Designing a minibinder for a bacterial EVE domain

How can a small helical protein cover a surface that mixes oily side chains with charged ones? Nonpolar groups gain from leaving water, while buried charges need partners. This site, on a bacterial EVE domain-containing protein, presents both kinds. All structures and changes in binding here come from computation, with no measurement behind them.

Target: MQVNHELPANAIEKMYTDASQRIWLVKFAPFRTSWNDIVRRGTFTLRGVRNPQARNNLASMKIDDLVLYYHSQQELAVVGIMKVTKEAYPDPTSSDTQWLTCDFRPILTLPRPVTLAEIKETPELANLPLVKQPRLAVMFMSLAEATNS

Starting binder: SKEARRFFREFRREAVAVLRELRRDLEALSPGESEEARERKLKNAEKKLREVYIAFEERARRLGLSDRDKERLKEARSNMFFLARLLPAAIPN

Modelled complex:
């Protein structure tokens, strides 16, 4: 049911052909919210971020940025791609307004997840932020050299 | 520097050409082709990306690019290899 006029491969192609396309990766435990839950609901709000670097990354996201969804804790794999639909606002699970969240919608389910194990087995992938910053839950992926000053 | 920006633009152009070829190859496979056939197309693209990286690593040394720029090339390689792995996932078998 996710088939429409916009082909999923076009989203991936934009990641490497559009130098301005910003790409992020978000880690989240599937027992809290799985990718299937996000697809079923049609939306996702990333709540509970309490790390300042991750918070700053959320603050930098813009509408239509692409976001890789990574199942942490279990399955340890990139499983889908979503798009930012609402820029950062205070996380409603915190009374402290410094903690932020964004809203997202799913755009592509990967029929075959890209696992952390296969990433770690591939020497050419050693410089991915996912490998170099294992404790960070929200990270910028410098795919296709999209950088923002 | 302008030299570093041109260097990375050229690397990107060559790597993108490999990824575009991979997409075409995957789309040209007959419906129901085995995962082994798709894996062979991915492995071929990875070989070409490796060749592109090796050529640009040599060029970076000849141009005297900074250690920071050489590290950026490794990051760019990782990004392109990762994108190559996403393409089969996005193209229905």
């Amino acid at each position: 049911m996710q088939v429409n006029h916009e082909l999923p491969a076009n989203a991936i192609e934009k990641m490497y052909t559009d130098a301005s396309q910003r790409i992020w990766l978000v880690k989240f435990a599937p027992f809290r919210t799985s990718w299937n839950d996000i697809v079923r609901r049609g939306t996702f709000t990333l709540r509970g971020v309490r790390n300042p670097q991750a918070r700053n990354n959320l603050a930098s996201m813009k509408i239509d940025d692409l976001v890789l969804y990574y199942h942490s804790q279990q399955e340890l794999a990139v499983v889908g791609i979503m798009k930012v639909t609402k820029e950062a606002y205070p996380d409603p699970t915190s009374s402290d307004t410094q903690w932020l969240t964004c809203d997202f919608r799913p755009i592509l389910t990967l029929p075959r997840p890209v696992t952390l194990a296969e990433i770690k087995e591939t020497p050419e992938l050693a410089n991915l932020p996912l490998v170099k910053q294992p404790r960070l839950a929200v990270m910028f992926m410098s795919l296709a050299e999209a950088t923002n000053s | 520097s302008k030299e570093a920006r041109r260097f990375f633009r050229e690397f990107r152009r060559e790597a993108v050409a490999v990824l575009r070829e991979l997409r075409r190859d995957l789309e040209a496979l007959s419906p129901g082709e085995s995962e082994e056939a798709r894996e062979r197309k991915l492995k071929n693209a990875e070989k070409k990306l490796r060749e592109v990286y090796i050529a640009f690593e040599e060029r970076a040394r000849r141009l005297g690019l900074s250690d920071r720029d050489k590290e950026r090339l490794k990051e760019a390689r990782s990004n392109m290899f990762f994108l190559a792995r996403l393409l089969p996932a996005a193209i229905p078998n």

Mutations are always in the binder. Each mutant is compared with the parent sequence, the best design so far.

Problem: What do R40K and N44E do in helix 2?

Solution: Predicted binding is about the same, so the parent stays. Neither position holds a steady contact with the target, before or after.

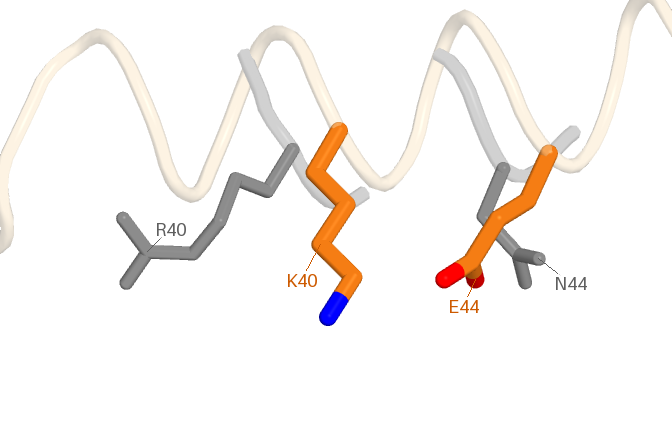
R40K and N44E, with old side chains gray and new ones orange; target residues, blue in close-ups, are too distant to appear. In every panel, a dashed line is a polar contact in that particular model; the text counts only contacts that most of the models share.

Problem: What follows from E75Q in helix 3?

Solution: The model finds this mutant more likely to bind, and it becomes the parent. The side chain goes from grazing target N127 to grazing L143. Binder R85 gains packing against target V114, while binder E71 and S78 lose hydrogen bonds to N127. These contacts do not clearly explain the gain.

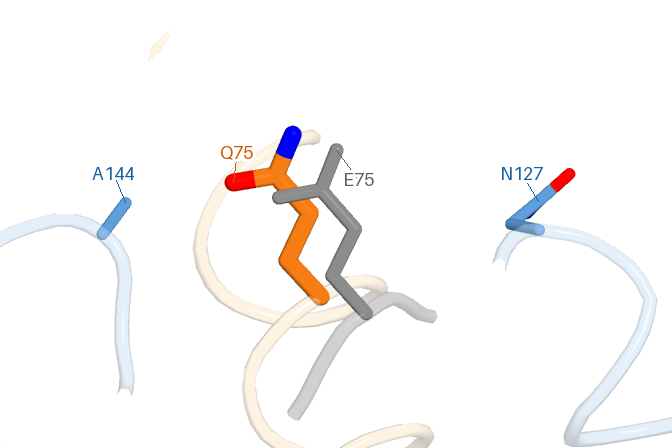
E75Q with target N127 and A144.

Problem: What if Q75E reverses that mutation, alongside P88K and A89G late in helix 3?

Solution: Binding becomes more likely by the model, and all three carry forward. G89 keeps the backbone hydrogen bond to target R112 but gives up alanine's packing there. Binder E35 now forms a salt bridge with R112, and binder R38 packs against it. Removing proline may let the helix end settle differently, though no mutation can be credited alone.

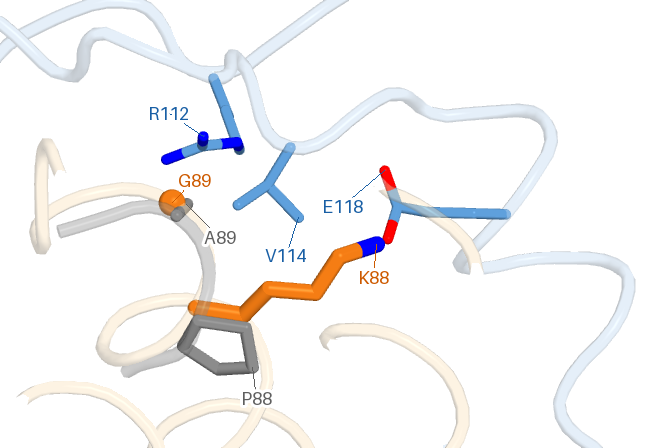
A89G and P88K with target R112, V114 and E118.

Problem: How do E46R in helix 2, L86F in helix 3 and the terminal N93W fare?

Solution: The mutant is predicted to be far less likely to bind and is dropped. R46 gains a salt bridge to target E124, and W93 finds no steady partner. L86 lay against target I12 and L68, whereas F86 reaches M15, L68, I81 and L110. The larger ring may displace helix 1, where binder R20 loses its salt bridge to target E13.

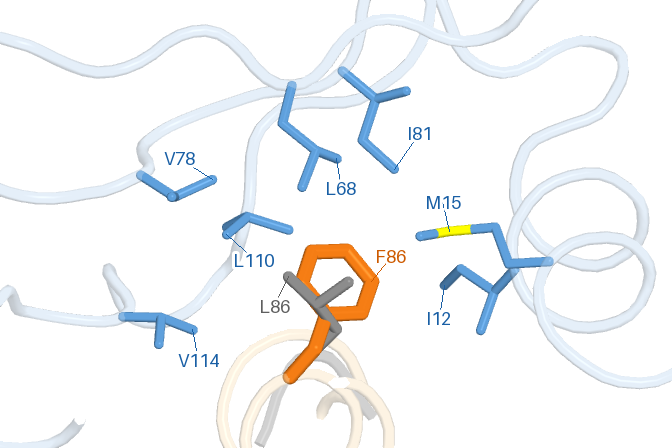
L86F with target I12, M15, L68, I81 and L110.

Problem: What about F8L in helix 1 with R85K in helix 3?

Solution: The model sees little difference, and the parent stands. F8 only brushed the target, and L8 makes no steady contact. K85 loses arginine's salt bridge to target E118 but lies against that residue and keeps the hydrogen bond to T122. Another long, positive side chain seems acceptable.

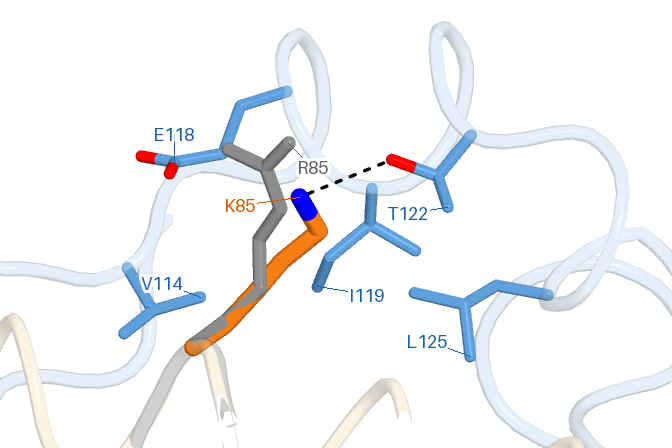
R85K with target V114, E118, I119, T122 and L125.

Problem: What happens with E35A in helix 2 and F82K in helix 3?

Solution: Modelled binding is far less likely, and the mutant is discarded. No reliable bound arrangement emerges, so its contacts are unknown. F82 sat among target L68, I119, L128, M141 and L143, where burying a charge is probably costly. Alanine also cannot replace E35's salt bridge to target R112.

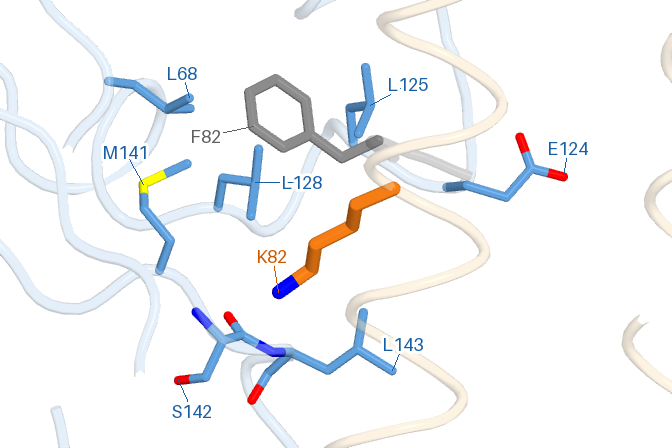
F82K with target L68, L128, M141 and L143.

Problem: What do R77D and G89R do in helix 3?

Solution: They leave predicted binding roughly unchanged and are not kept. D77 loses the packing against target E124. R89 forms a salt bridge with target E118 and hydrogen bonds to the backbone of R112 and P113, but brings its charge near the positive R112. Gains and costs may cancel.

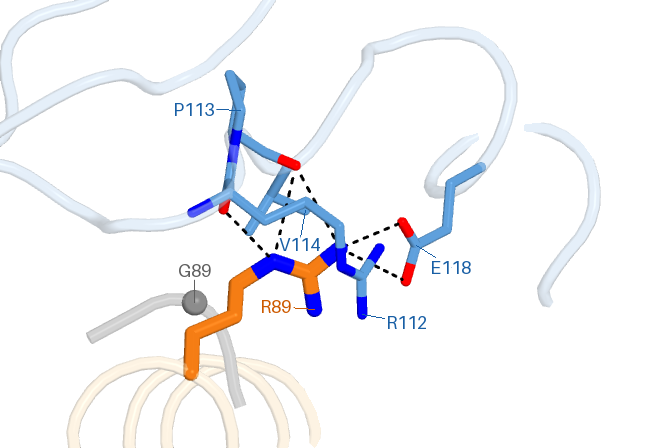
G89R with target R112, P113, V114 and E118.

Problem: What comes of R38W in helix 2 and R72L in helix 3?

Solution: By the model, binding is about as likely as before, so the parent remains. W38 still packs against target R112, without the like charge. L72 gives up a hydrogen bond to target N148 and only skims residues 143 to 146. Neither arginine appears essential.

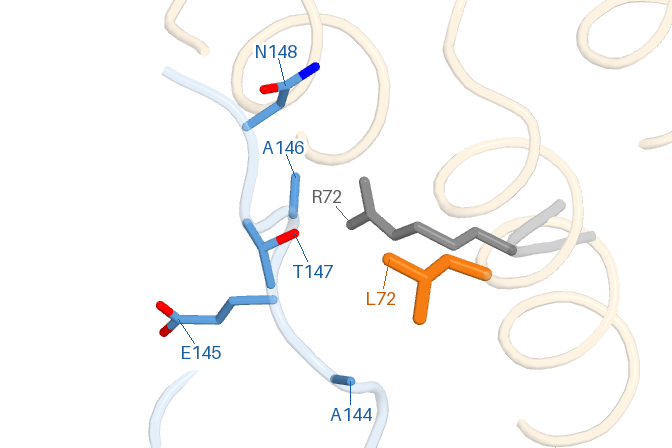
R72L with target residues A144 to N148.

Problem: How do R50L in helix 2 and N79M in helix 3 compare with the parent?

Solution: This mutant is more likely to bind in the model and becomes the parent. L50 gives up a salt bridge to target E124. N79 touched target L143 and hydrogen bonded to the S142 backbone, while M79 nestles against I23, M141 and L143. Flexible, nonpolar methionine plausibly suits that patch, though it is not tested alone. Binder E75 also gains a salt bridge to target K132.

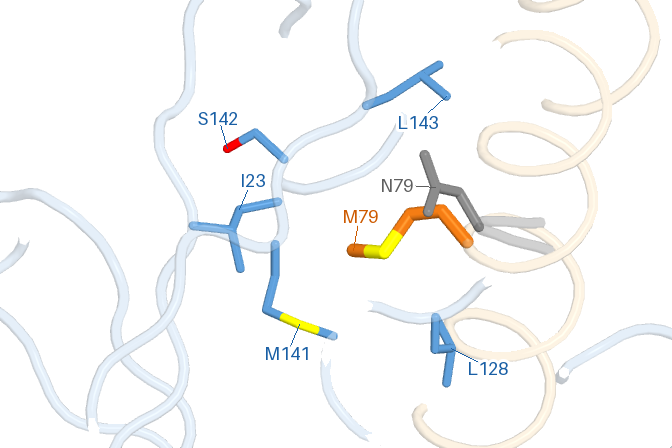
N79M with target I23, M141, S142 and L143.

Problem: What is the effect of S1L at the N terminus, F8Y in helix 1 and L87S in helix 3?

Solution: Binding is predicted to be less likely, and the parent stays. Position 1 remains out of contact, and Y8 loses the packing against target A146. L87 covered target I12 and Y16, which small, polar serine hardly reaches. That lost cover is a plausible cause.

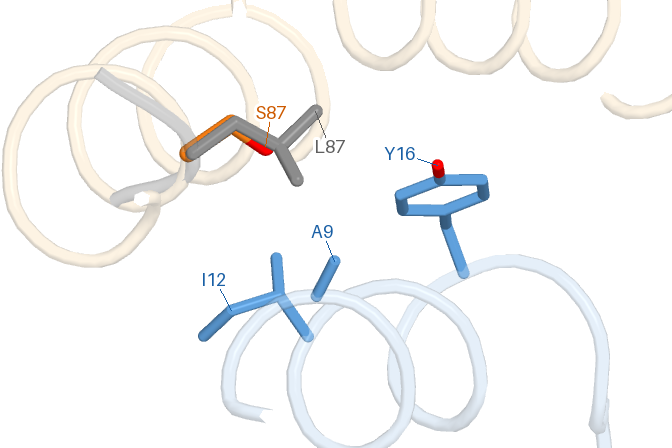
L87S with target A9, I12 and Y16.

Problem: What do K74M and R85E bring to helix 3?

Solution: The model rates the mutant less likely to bind, so it is set aside. Position 74 grazes target N127 either way. E85 loses arginine's contacts with target V114, E118 and T122 and places a negative charge near E118, suggesting repulsion.

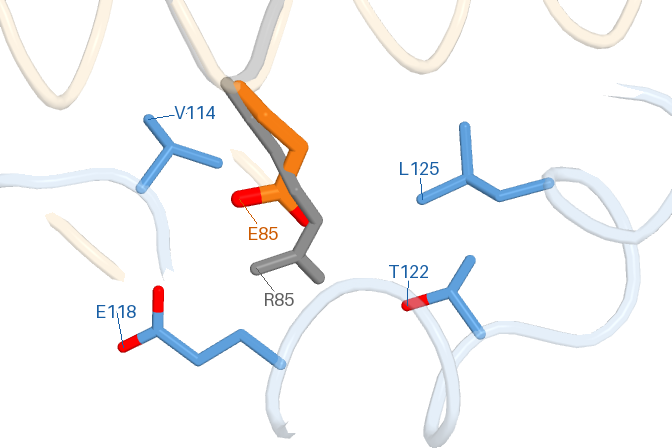
R85E with target V114, E118, T122 and L125.

Problem: What about R20K in helix 1 with E71D and F82W in helix 3?

Solution: This combination is also less likely to bind by the model and is not kept. K20 loses the salt bridge to target E13, and the shorter D71 no longer reaches target N127 or K132. W82 touches the same residues as F82, so the lost polar contacts may be responsible, although tryptophan's bulk could contribute.

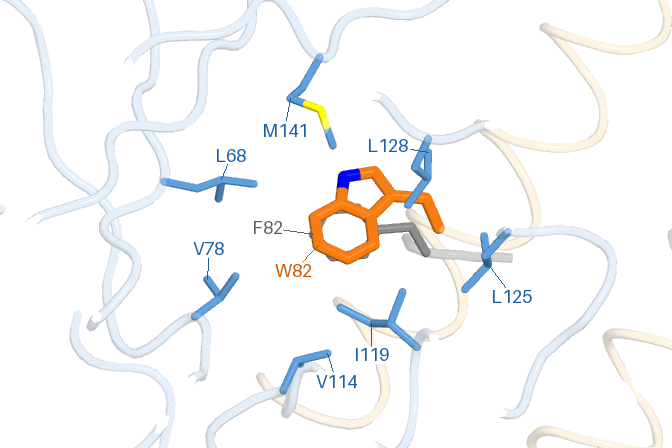
F82W with target L68, V78, I119, L128 and M141.

Problem: What does V16R do in helix 1?

Solution: Predicted binding barely moves, leaving the parent in place. Arginine keeps valine's packing against target Y16 and adds T17, while binder R12 loses a hydrogen bond to the Y16 backbone. Arginine's hydrocarbon stem can apparently stand in for valine.

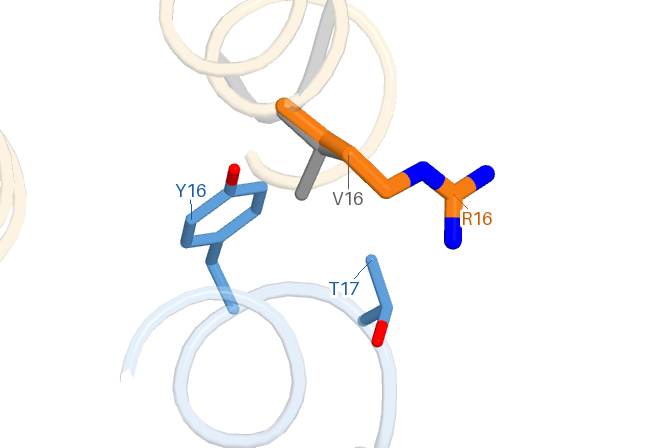
V16R with target Y16 and T17.

Problem: How do R20H, E46L and R85Q, one in each helix, fare?

Solution: Together they make modelled binding less likely and are dropped. H20 trades the salt bridge to target E13 for packing against E13 and Y16. Position 46 has no steady contact either way. Neutral Q85 only brushes target V114, E118 and T122, consistent with a need for length and positive charge.

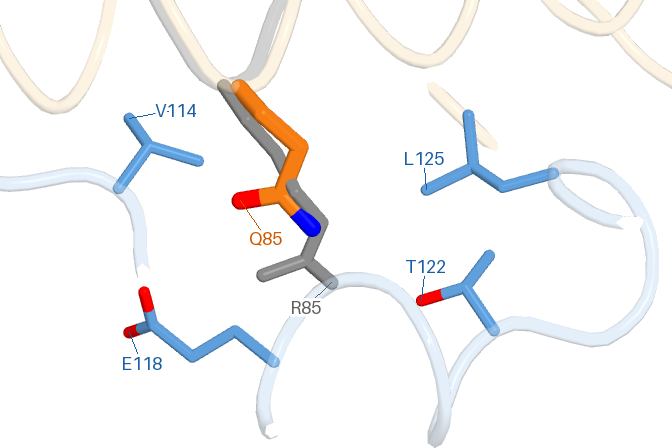
R85Q with target V114, E118, T122 and L125.

Problem: What follows from E71R, R77E and S78D in helix 3?

Solution: The mutant is less likely to bind, by the model, and the parent stands. R71 loses target N127 and K132, and E77 loses E124. S78 hydrogen bonded to the backbone of target E124 and N127, but D78 makes only glancing contact. Aspartate cannot donate a hydrogen bond as serine does, which may matter here.

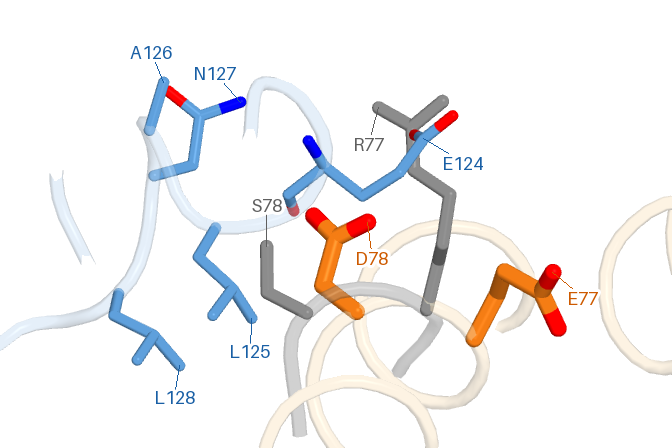
S78D and R77E with target residues E124 to L128.

Problem: What does R5N do early in helix 1?

Solution: The prediction is essentially unchanged, and so is the parent. A light touch on target A146 gives way to packing against T147, suggesting that this edge contributes little.

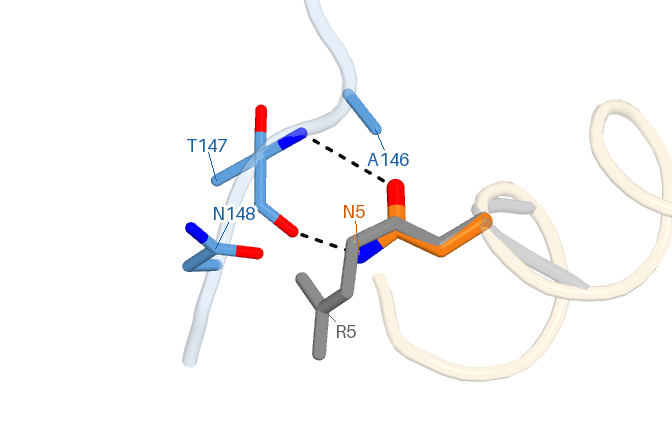
R5N with target A146, T147 and N148.

Problem: What happens with E75T, S78K and R85N in helix 3?

Solution: The model makes binding far less likely, and the mutant is dropped. T75 loses the salt bridge to target K132, K78 loses serine's backbone hydrogen bonds, and N85 loses the links to target E118 and T122. Lysine may be too large for serine's niche, but the losses cannot be separated.

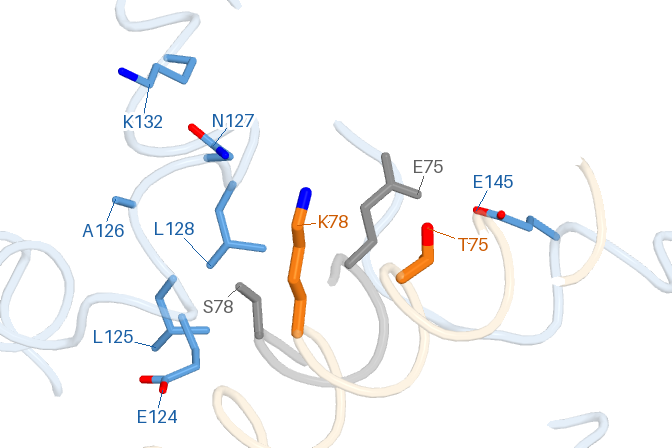
S78K and E75T with target residues E124 to L128, K132 and E145.

The best design is the starting binder with R50L, N79M, P88K and A89G. It is predicted to be far more likely to bind than the start, with a confidently modelled interface.

Final binder: SKEARRFFREFRREAVAVLRELRRDLEALSPGESEEARERKLKNAEKKLLEVYIAFEERARRLGLSDRDKERLKEARSMMFFLARLLKGAIPN

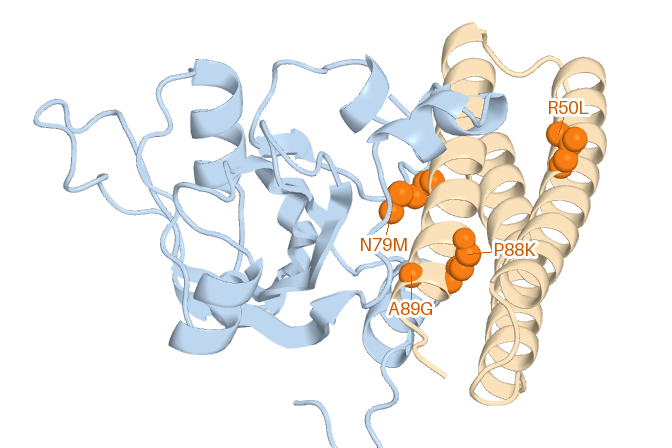
The final complex, with the target pale blue, the binder pale orange and side chains that differ from the start as orange spheres.

What does this target want? The predictions favor a nonpolar face on binder helix 3: F82 among target L68, V78, I119, L128 and M141, M79 against I23, M141 and L143, and leucines at 83, 86 and 87 covering I12, M15 and Y16. Helix 1 adds further cover for target Y16.

Around that core, they favor a small hydrogen bond donor at binder position 78, a long positive side chain at 85 near target E118, and glutamate at 71 toward N127 and K132. Binder R20 and R23 pair with target E13, while positions 5, 16, 40 and 44 appear tolerant.

The predictions argue against charge at 78 or 82, a larger ring at 86, a small polar residue at 87, and acidic or shorter neutral residues at 85. Each of these arrived with other mutations, so its individual cost remains an inference.